# Designing a minibinder for a DoxX family membrane protein

How can a binder grip a surface made mostly of oily side chains? With few partners available for hydrogen bonds or salt bridges, recognition must depend largely on shape. This is the problem posed by a helical site on a DoxX family membrane protein from *Nocardia terpenica*. All structures and binding changes described here are computed, not measured.

Target sequence: MAQRLFGLTLRLFGLGLAGTGAAHFLAPEPFDRLTAVAFPDETRRWTLSNGATELILGLAVASRRTRLVGLAGFLAYAAFLTQRLISTQNSQN

Starting design, 94 residues: PPPTPDDRRFMRFMERLSRFWLLVFGVIALLPRRAIRRELRRGPGGRHRRRAARLAAALRGIIHAGRGLPRFLRRITAHIVRQAAEERERRARQ

The two are predicted to dock like this:
């Protein structure tokens, strides 16, 4: 019972993440502005790369078979983005 | 200086993204609460109490993340728009 509800929660989160990732390819220009905060050089390339990553990880989290790998990947991706954001903002000071 | 049409389009985009994630986290937050209520109604027991406690902790974490994400998106949106305005002012002075 609790396992099914936890699985549904992760499925909803994963589908949301995959949808956000897919949106990078449908409307890359606003994502470019967001991406530039952490990746000011070659921003479009990073926008599309990050979109693909989020799409893949979102689908992986949404699927029960790949959920643990997807969660591990998402945590690594979130840590990478956080480190990159901090590093880029510090170098601009 | 007032935001440009491009800045307004970006701000609307970020608002839609924020509302989308508020919806996702809102649904998530409601589901675990209903599950916790059902687990407690099954009666007292060590395993059920510990499971309910872990689920409640996960729910609190999800709610906290849900509150933080829209605030973060608003802050980064304001930062981006402000930075663009400052760059325009700098170029106008040259």
């Amino acid at each position: 019972m609790a396992q099914r509800l936890f699985g549904l929660t992760l499925r909803l989160f994963g589908l949301g993440l995959a949808g956000t990732g897919a949106a990078h390819f449908l409307a890359p220009e606003p994502f470019d502005r967001l991406t530039a905060v952490a990746f000011p050089d070659e921003t479009r390339r990073w926008t599309l790369s990050n979109g693909a990553t989020e799409l893949i990880l979102g689908l992986a989290v949404a699927s029960r078979r790949t959920r643990l790998v997807g969660l591990a990947g998402f945590l690594a991706y979130a840590a990478f983005l956080t480190q990159r954001l901090i590093s880029t903002q510090n170098s601009q000071n | 200086p007032p935001p440009t049409p491009d800045d307004r389009r970006f701000m609307r985009f970020m608002e839609r993204l924020s509302r989308f994630w508020l919806l996702v986290f809102g649904v998530i937050a409601l589901l675990p609460r209903r599950a916790i209520r059902r687990e407690l109604r099954r009666g007292p027991g060590g395993r059920h109490r510990r499971r309910a406690a872990r689920l409640a902790a996960a729910l609190r974490g999800i709610i906290h993340a849900g509150r933080g994400l829209p605030r973060f998106l608003r802050r980064i949106t304001a930062h981006i728009v402000r930075q663009a305005a400052e760059e325009r002012e700098r170029r106008a002075r040259q």

The binder's first helix lies along the target's nonpolar surface, while its second meets the target around Leu34 and Val37. Each variant makes one replacement in the binder and is compared with the running best, initially the starting design.

## 1. F13M

Problem: What happens when flexible methionine replaces an aromatic ring in the binder's first helix?

Solution: F13M is predicted to weaken binding greatly and is discarded. Binder Phe13 rests against target Pro30 and Phe31, whereas the variant cannot be placed reliably on the target. Methionine's flexibility may suit this patch poorly, but there are no dependable new contacts to test that idea.

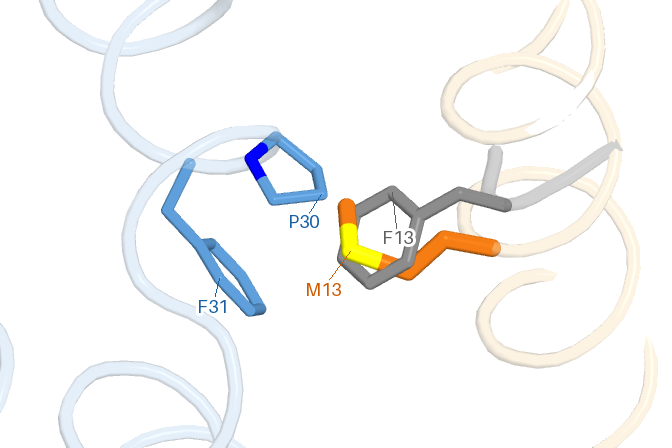
F13M beside target Pro30 and Phe31, with the old side chain gray, the new one orange and target residues blue. Dashes in these pictures mark polar contacts in a single prediction; the description keeps to bonds found in a majority of the models.

## 2. A84I

Problem: How does the second helix respond when a small alanine becomes a branched isoleucine?

Solution: A84I ranks far lower, so alanine stays. Binder Ala84 only grazes target Arg33, and with isoleucine no trustworthy bound arrangement emerges. One possibility is that there is too little room for the extra bulk.

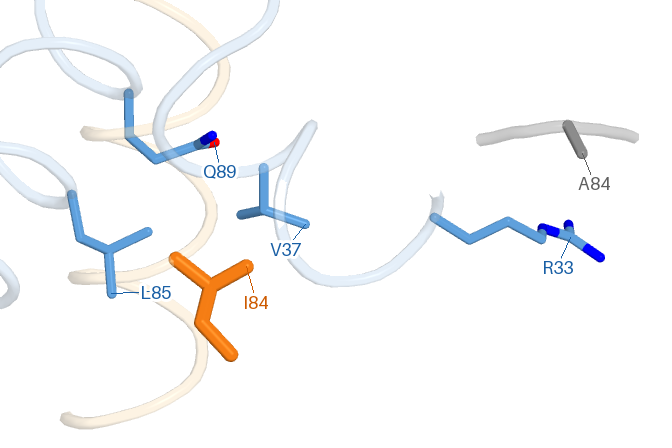
A84I laid onto the earlier design's pose, with target Arg33, Val37, Leu85 and Gln89.

## 3. R33L

Problem: What follows from exchanging a charged arginine in the first helix for leucine?

Solution: R33L is predicted to strengthen binding greatly and becomes the running best. Neither side chain at binder position 33 keeps a contact with the target, and binder Ala35 loses its packing against target Leu5. The contacts therefore do not explain the gain, which might reflect an effect on the binder's own fold.

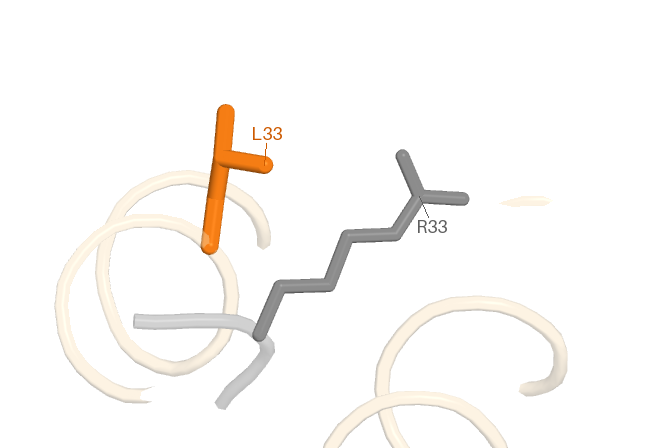
R33L, with no target residue near enough to be drawn.

## 4. L17H

Problem: With R33L carried forward, how does polar histidine compare with leucine midway along the first helix?

Solution: Predicted affinity is far lower with L17H, and leucine is retained. Binder Leu17 lightly brushes target Thr20, while the histidine variant has no reliable placement. Burying a polar ring without hydrogen-bond partners is generally costly, which may be the difficulty here.

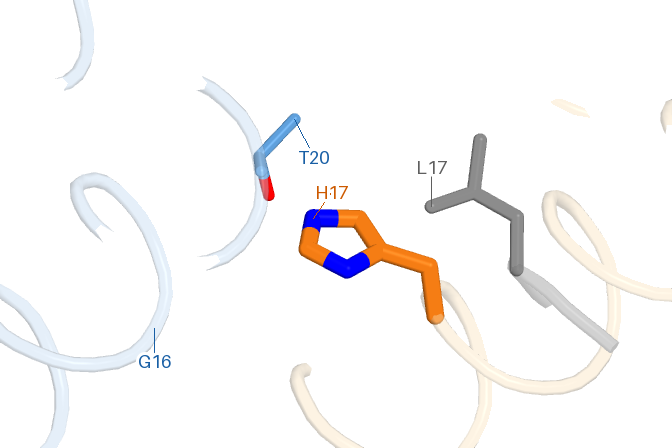
L17H near target Gly16 and Thr20.

## 5. L31W

Problem: Farther along the first helix, what is the effect of enlarging a leucine to tryptophan?

Solution: L31W is computed to be unfavorable and is dropped. Binder Leu31 lies against target Leu8, and tryptophan reaches both Leu8 and Leu5. Binder Pro32 also gains contact with target Leu5, while binder Ile28 loses target Phe13. The double ring may be too bulky to sit comfortably, despite touching more of the target.

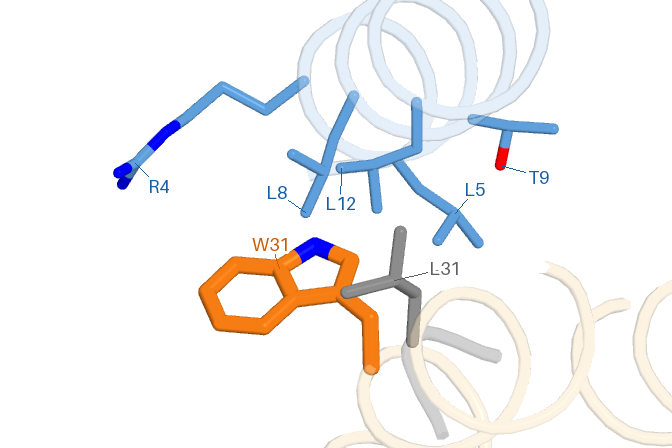
L31W among target Arg4, Leu5, Leu8, Thr9 and Leu12.

## 6. P32W

Problem: What does tryptophan do in place of the neighboring proline?

Solution: P32W is predicted to boost binding and joins R33L in the running best. Binder Pro32 has no lasting target contact, but Trp32 nestles against target Leu5 and Phe6 and hydrogen-bonds to Thr9. Binder Ala35 regains target Leu5, although binder Ile28 parts from target Phe13 and binder Leu31 eases away from target Leu8. The broad ring plausibly helps by covering nonpolar surface, and removing proline may also steady the helix.

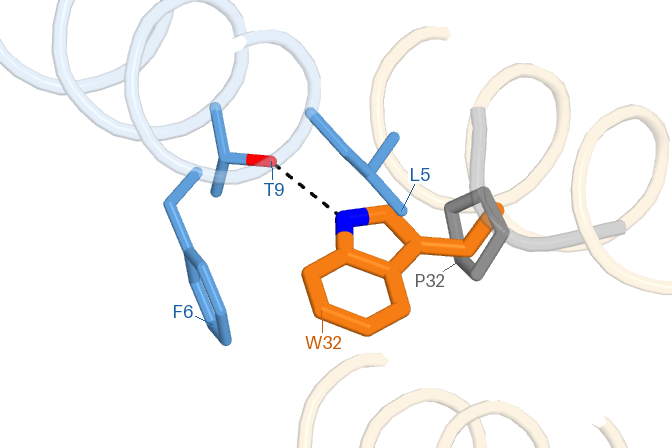
P32W with target Leu5, Phe6 and Thr9.

## 7. M14Y

Problem: How does the design fare when a first-helix methionine becomes tyrosine?

Solution: M14Y is predicted to diminish binding sharply and is set aside. Binder Met14 leans on target Leu34, whereas tyrosine finds no consistent partner. Binder Ile76 also loses target Val37. The rigid, bulky ring may disturb the region where both binder helices meet the target.

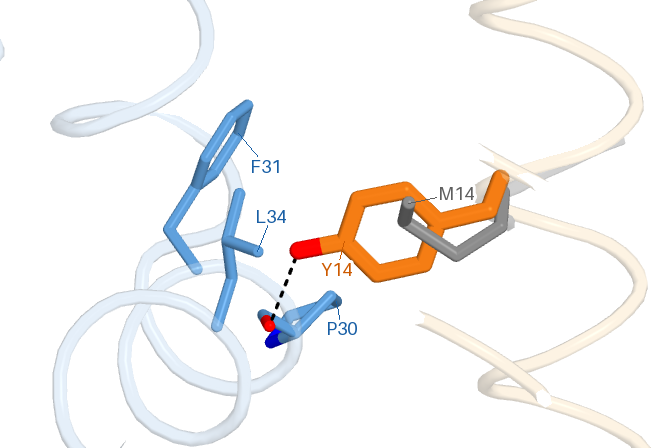
M14Y near target Pro30, Phe31 and Leu34.

## 8. F13V

Problem: What if compact, branched valine takes the place of binder Phe13?

Solution: F13V ranks about the same, so phenylalanine stays. Valine keeps target Pro30 but loses target Phe31, and binder Met14 and Ile76 lose target Leu34 and Val37, respectively. Gains elsewhere may compensate: binder Arg9 forms a salt bridge with target Glu29 and touches Pro30, while binder Leu17 settles against target Thr20. In this background, a ring at position 13 appears dispensable.

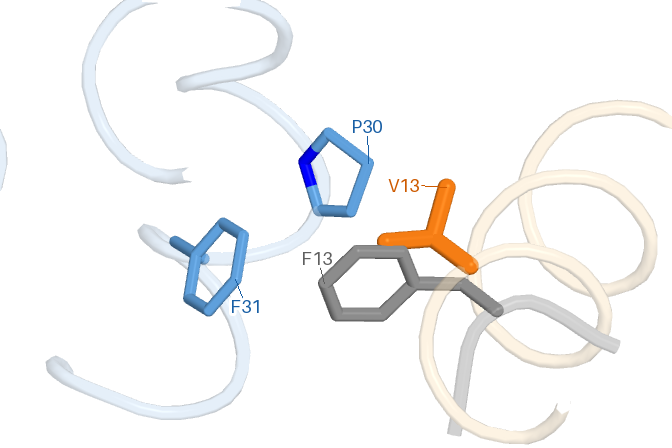
F13V beside target Pro30 and Phe31.

## 9. W32F

Problem: How does a smaller aromatic side chain compare with binder Trp32?

Solution: W32F leaves predicted affinity essentially unchanged, and tryptophan remains. Phenylalanine holds on to target Leu5 but gives up Phe6 and the hydrogen bond to Thr9. Binder Leu31 recovers target Leu8 as binder Ala35 loses target Leu5. This suggests that the hydrogen bond is not essential.

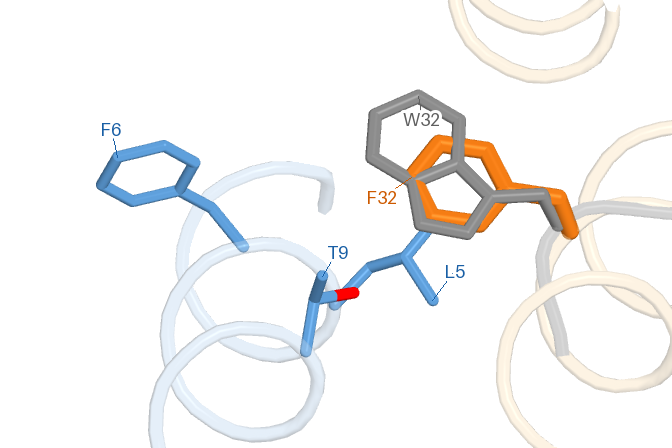
W32F with target Leu5, Phe6 and Thr9.

## 10. L31F

Problem: What comes of putting a single aromatic ring at binder position 31?

Solution: L31F is computed to be neutral and is not adopted. In the running best, binder Leu31 only skims target Leu5, Leu8 and Leu12, while phenylalanine sits more firmly against Leu8. Its tolerance fits the idea that tryptophan is too large here, although that variant has proline as its neighbor.

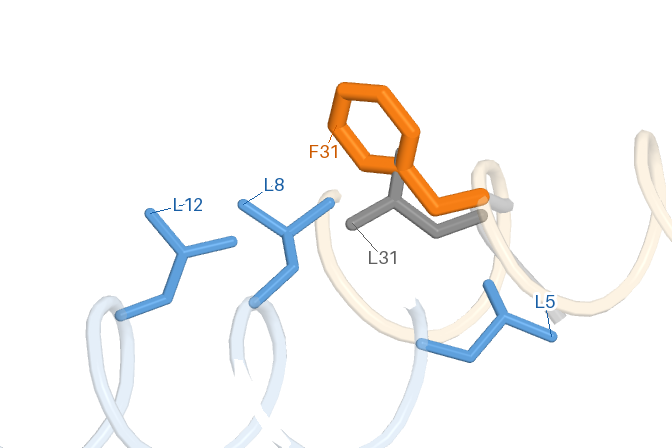
L31F near target Leu5, Leu8 and Leu12.

## 11. D6M

Problem: Near the start of the first helix, what happens when acidic aspartate becomes nonpolar methionine?

Solution: Predicted binding holds level with D6M, and aspartate is kept. Either side chain makes only glancing contact with target Arg33, so the negative charge seems to contribute little.

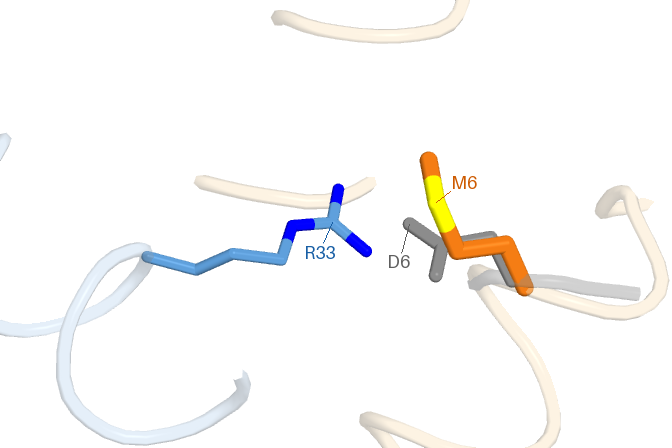
D6M beside target Arg33.

## 12. D6E

Problem: What if the same position keeps its charge on a longer side chain?

Solution: D6E ranks alongside the running best without replacing it. Glutamate has more reach than aspartate, yet it too only brushes target Arg33 and gains no salt bridge.

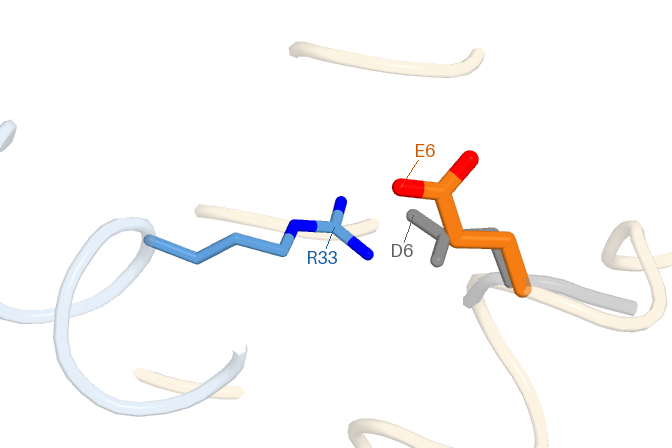
D6E beside target Arg33.

## 13. W32M

Problem: How does a nonpolar side chain without a ring perform at binder position 32?

Solution: W32M is predicted to weaken binding, so tryptophan stays. Methionine touches target Leu5 and Thr9 but lacks tryptophan's hydrogen bond and its contact with target Phe6. Binder Leu31 gains target Leu8, and binder Ala35 loses target Leu5. Phenylalanine shares these losses without a penalty, which points to a flat, rigid ring as the useful feature.

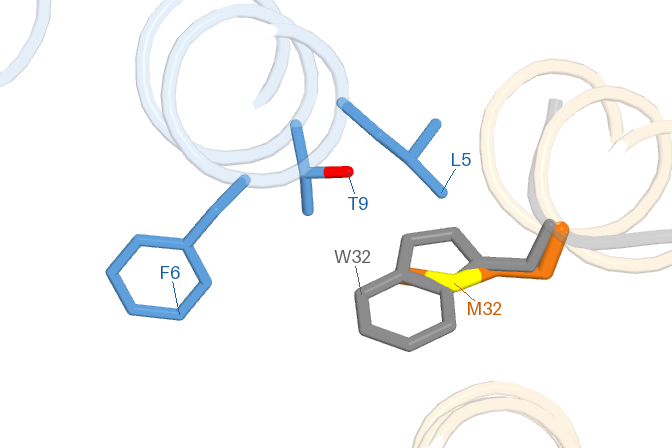
W32M with target Leu5, Phe6 and Thr9.

## 14. L17I

Problem: What results from replacing binder Leu17 with its isomer, isoleucine?

Solution: L17I makes no appreciable difference to predicted affinity and is not carried forward. A light touch on target Thr20 gives way to packing against target Phe31. Together with the histidine result, this suggests that nonpolar character matters more here than exact branching.

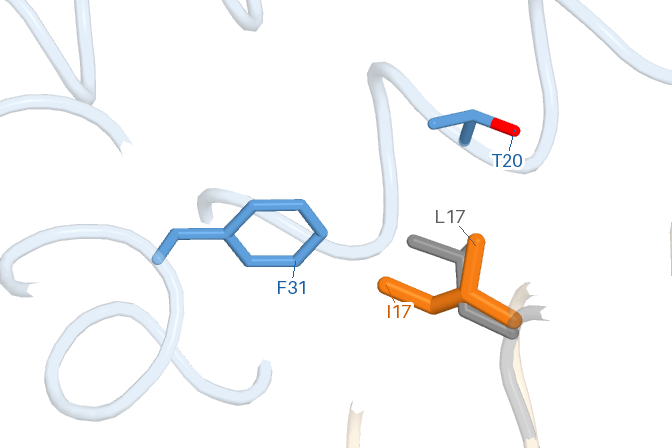
L17I near target Thr20 and Phe31.

## 15. A35Y

Problem: Late in the first helix, what does a large tyrosine do in place of alanine?

Solution: A35Y ranks about equally, and alanine remains. Tyrosine preserves alanine's contact with target Leu5 and adds target Met1. Chain ends are often mobile, which may limit the value of that addition.

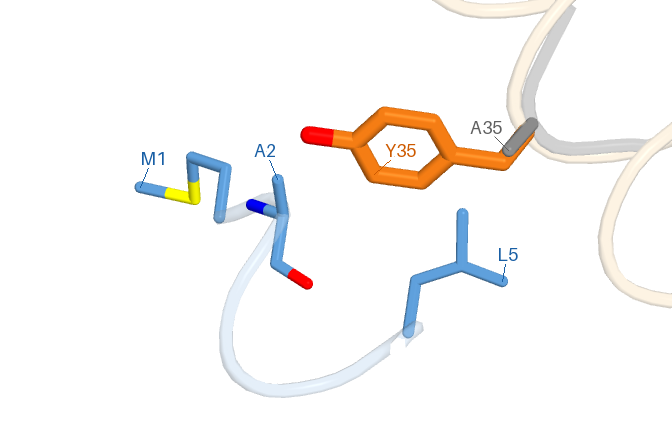
A35Y with target Met1, Ala2 and Leu5.

## 16. R38M

Problem: One helical turn farther on, how does uncharged methionine compare with arginine?

Solution: R38M is computed to be roughly neutral and is not retained. Binder Arg38 rests against target Met1, whereas methionine has no persistent partner. Contact with the target's first residue again appears to count for little.

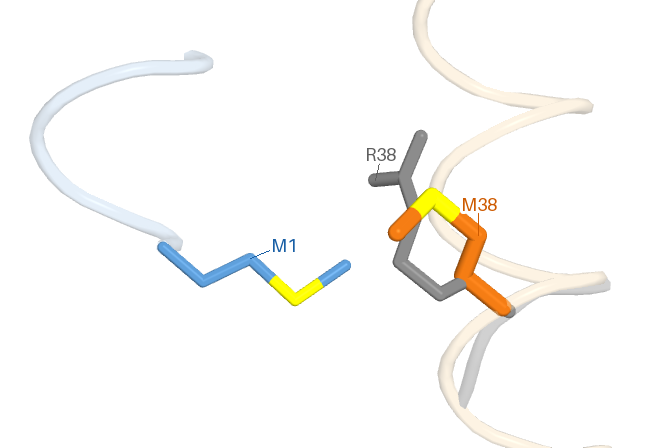
R38M near target Met1.

## 17. A92R

Problem: What is the effect of adding a positive charge near the end of the second helix?

Solution: Predicted affinity is much the same with A92R, so alanine stays. Neither side chain engages the target steadily, consistent with a position outside the interface.

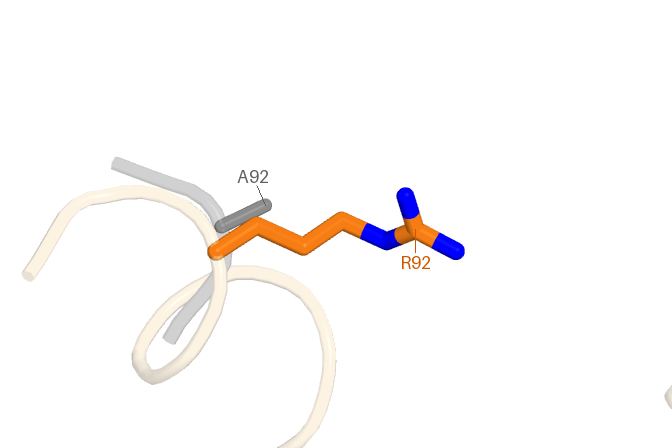
A92R, with no target residue close enough to show.

## 18. M14V

Problem: What happens when binder Met14 is shortened to valine?

Solution: M14V is predicted to leave binding about where it is, and methionine is kept. Valine no longer reaches target Leu34, and binder Ile76 also loses that residue, but binder Phe10 picks it up. Since valine and tyrosine both lack steady contact, tyrosine's penalty more likely comes from its bulk.

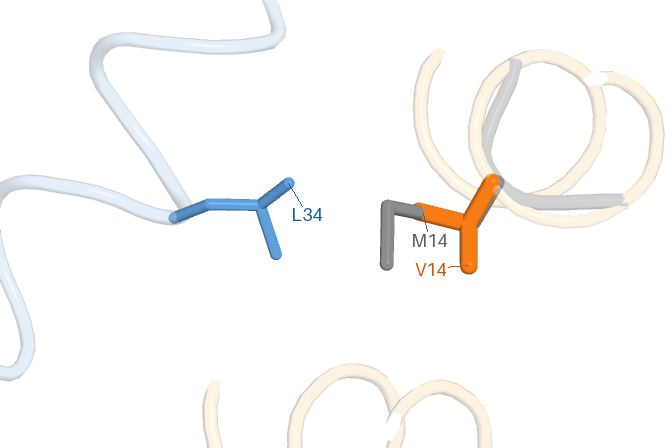
M14V near target Leu34.

## What the predictions favor

The overall best design carries R33L/P32W, and its predicted affinity is far higher than that of the start. Its interface is modelled with confidence.

Best sequence: PPPTPDDRRFMRFMERLSRFWLLVFGVIALLWLRAIRRELRRGPGGRHRRRAARLAAALRGIIHAGRGLPRFLRRITAHIVRQAAEERERRARQ

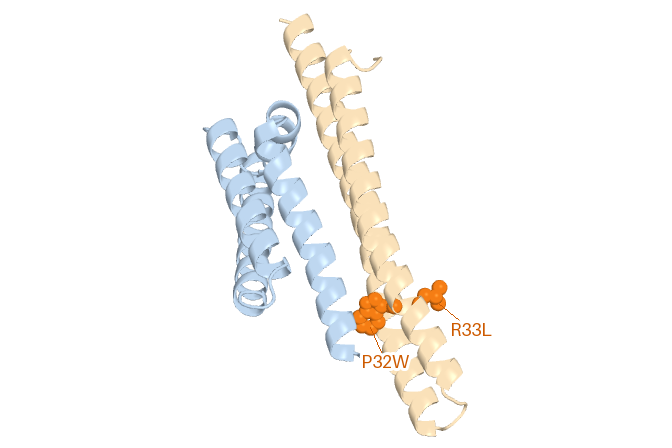
The whole final complex, with the target pale blue, the binder pale orange and the R33L/P32W side chains as orange spheres.

The predictions favor a long nonpolar face with a few polar anchors. At its center, binder Phe20, Trp21, Phe25 and Ile28 cover target Thr9, Leu12, Phe13, Gly16 and Leu17, and binder Trp21 hydrogen-bonds to target Thr20. Binder Phe10, Phe13, Met14, Ile76 and Ile80 cover the target patch from Pro30 to Val37, where binder Asp7 forms a salt bridge with target Arg33. Of these binder positions, only 13 and 14 are varied, so the case for the others rests on modelled contacts alone.

At binder position 32, the predictions favor an aromatic ring against target Leu5, either tryptophan or phenylalanine. They strongly prefer leucine to arginine at binder position 33, for reasons the contacts do not reveal. Elsewhere on the binder, they accept phenylalanine or valine at 13, methionine or valine at 14, leucine or isoleucine at 17, and leucine or phenylalanine at 31. The replacements tried at 6, 35, 38 and 92 make little difference.

The predictions disfavor methionine at binder positions 13 and 32, histidine at 17, and the added bulk of tyrosine at 14, tryptophan at 31 or isoleucine at 84.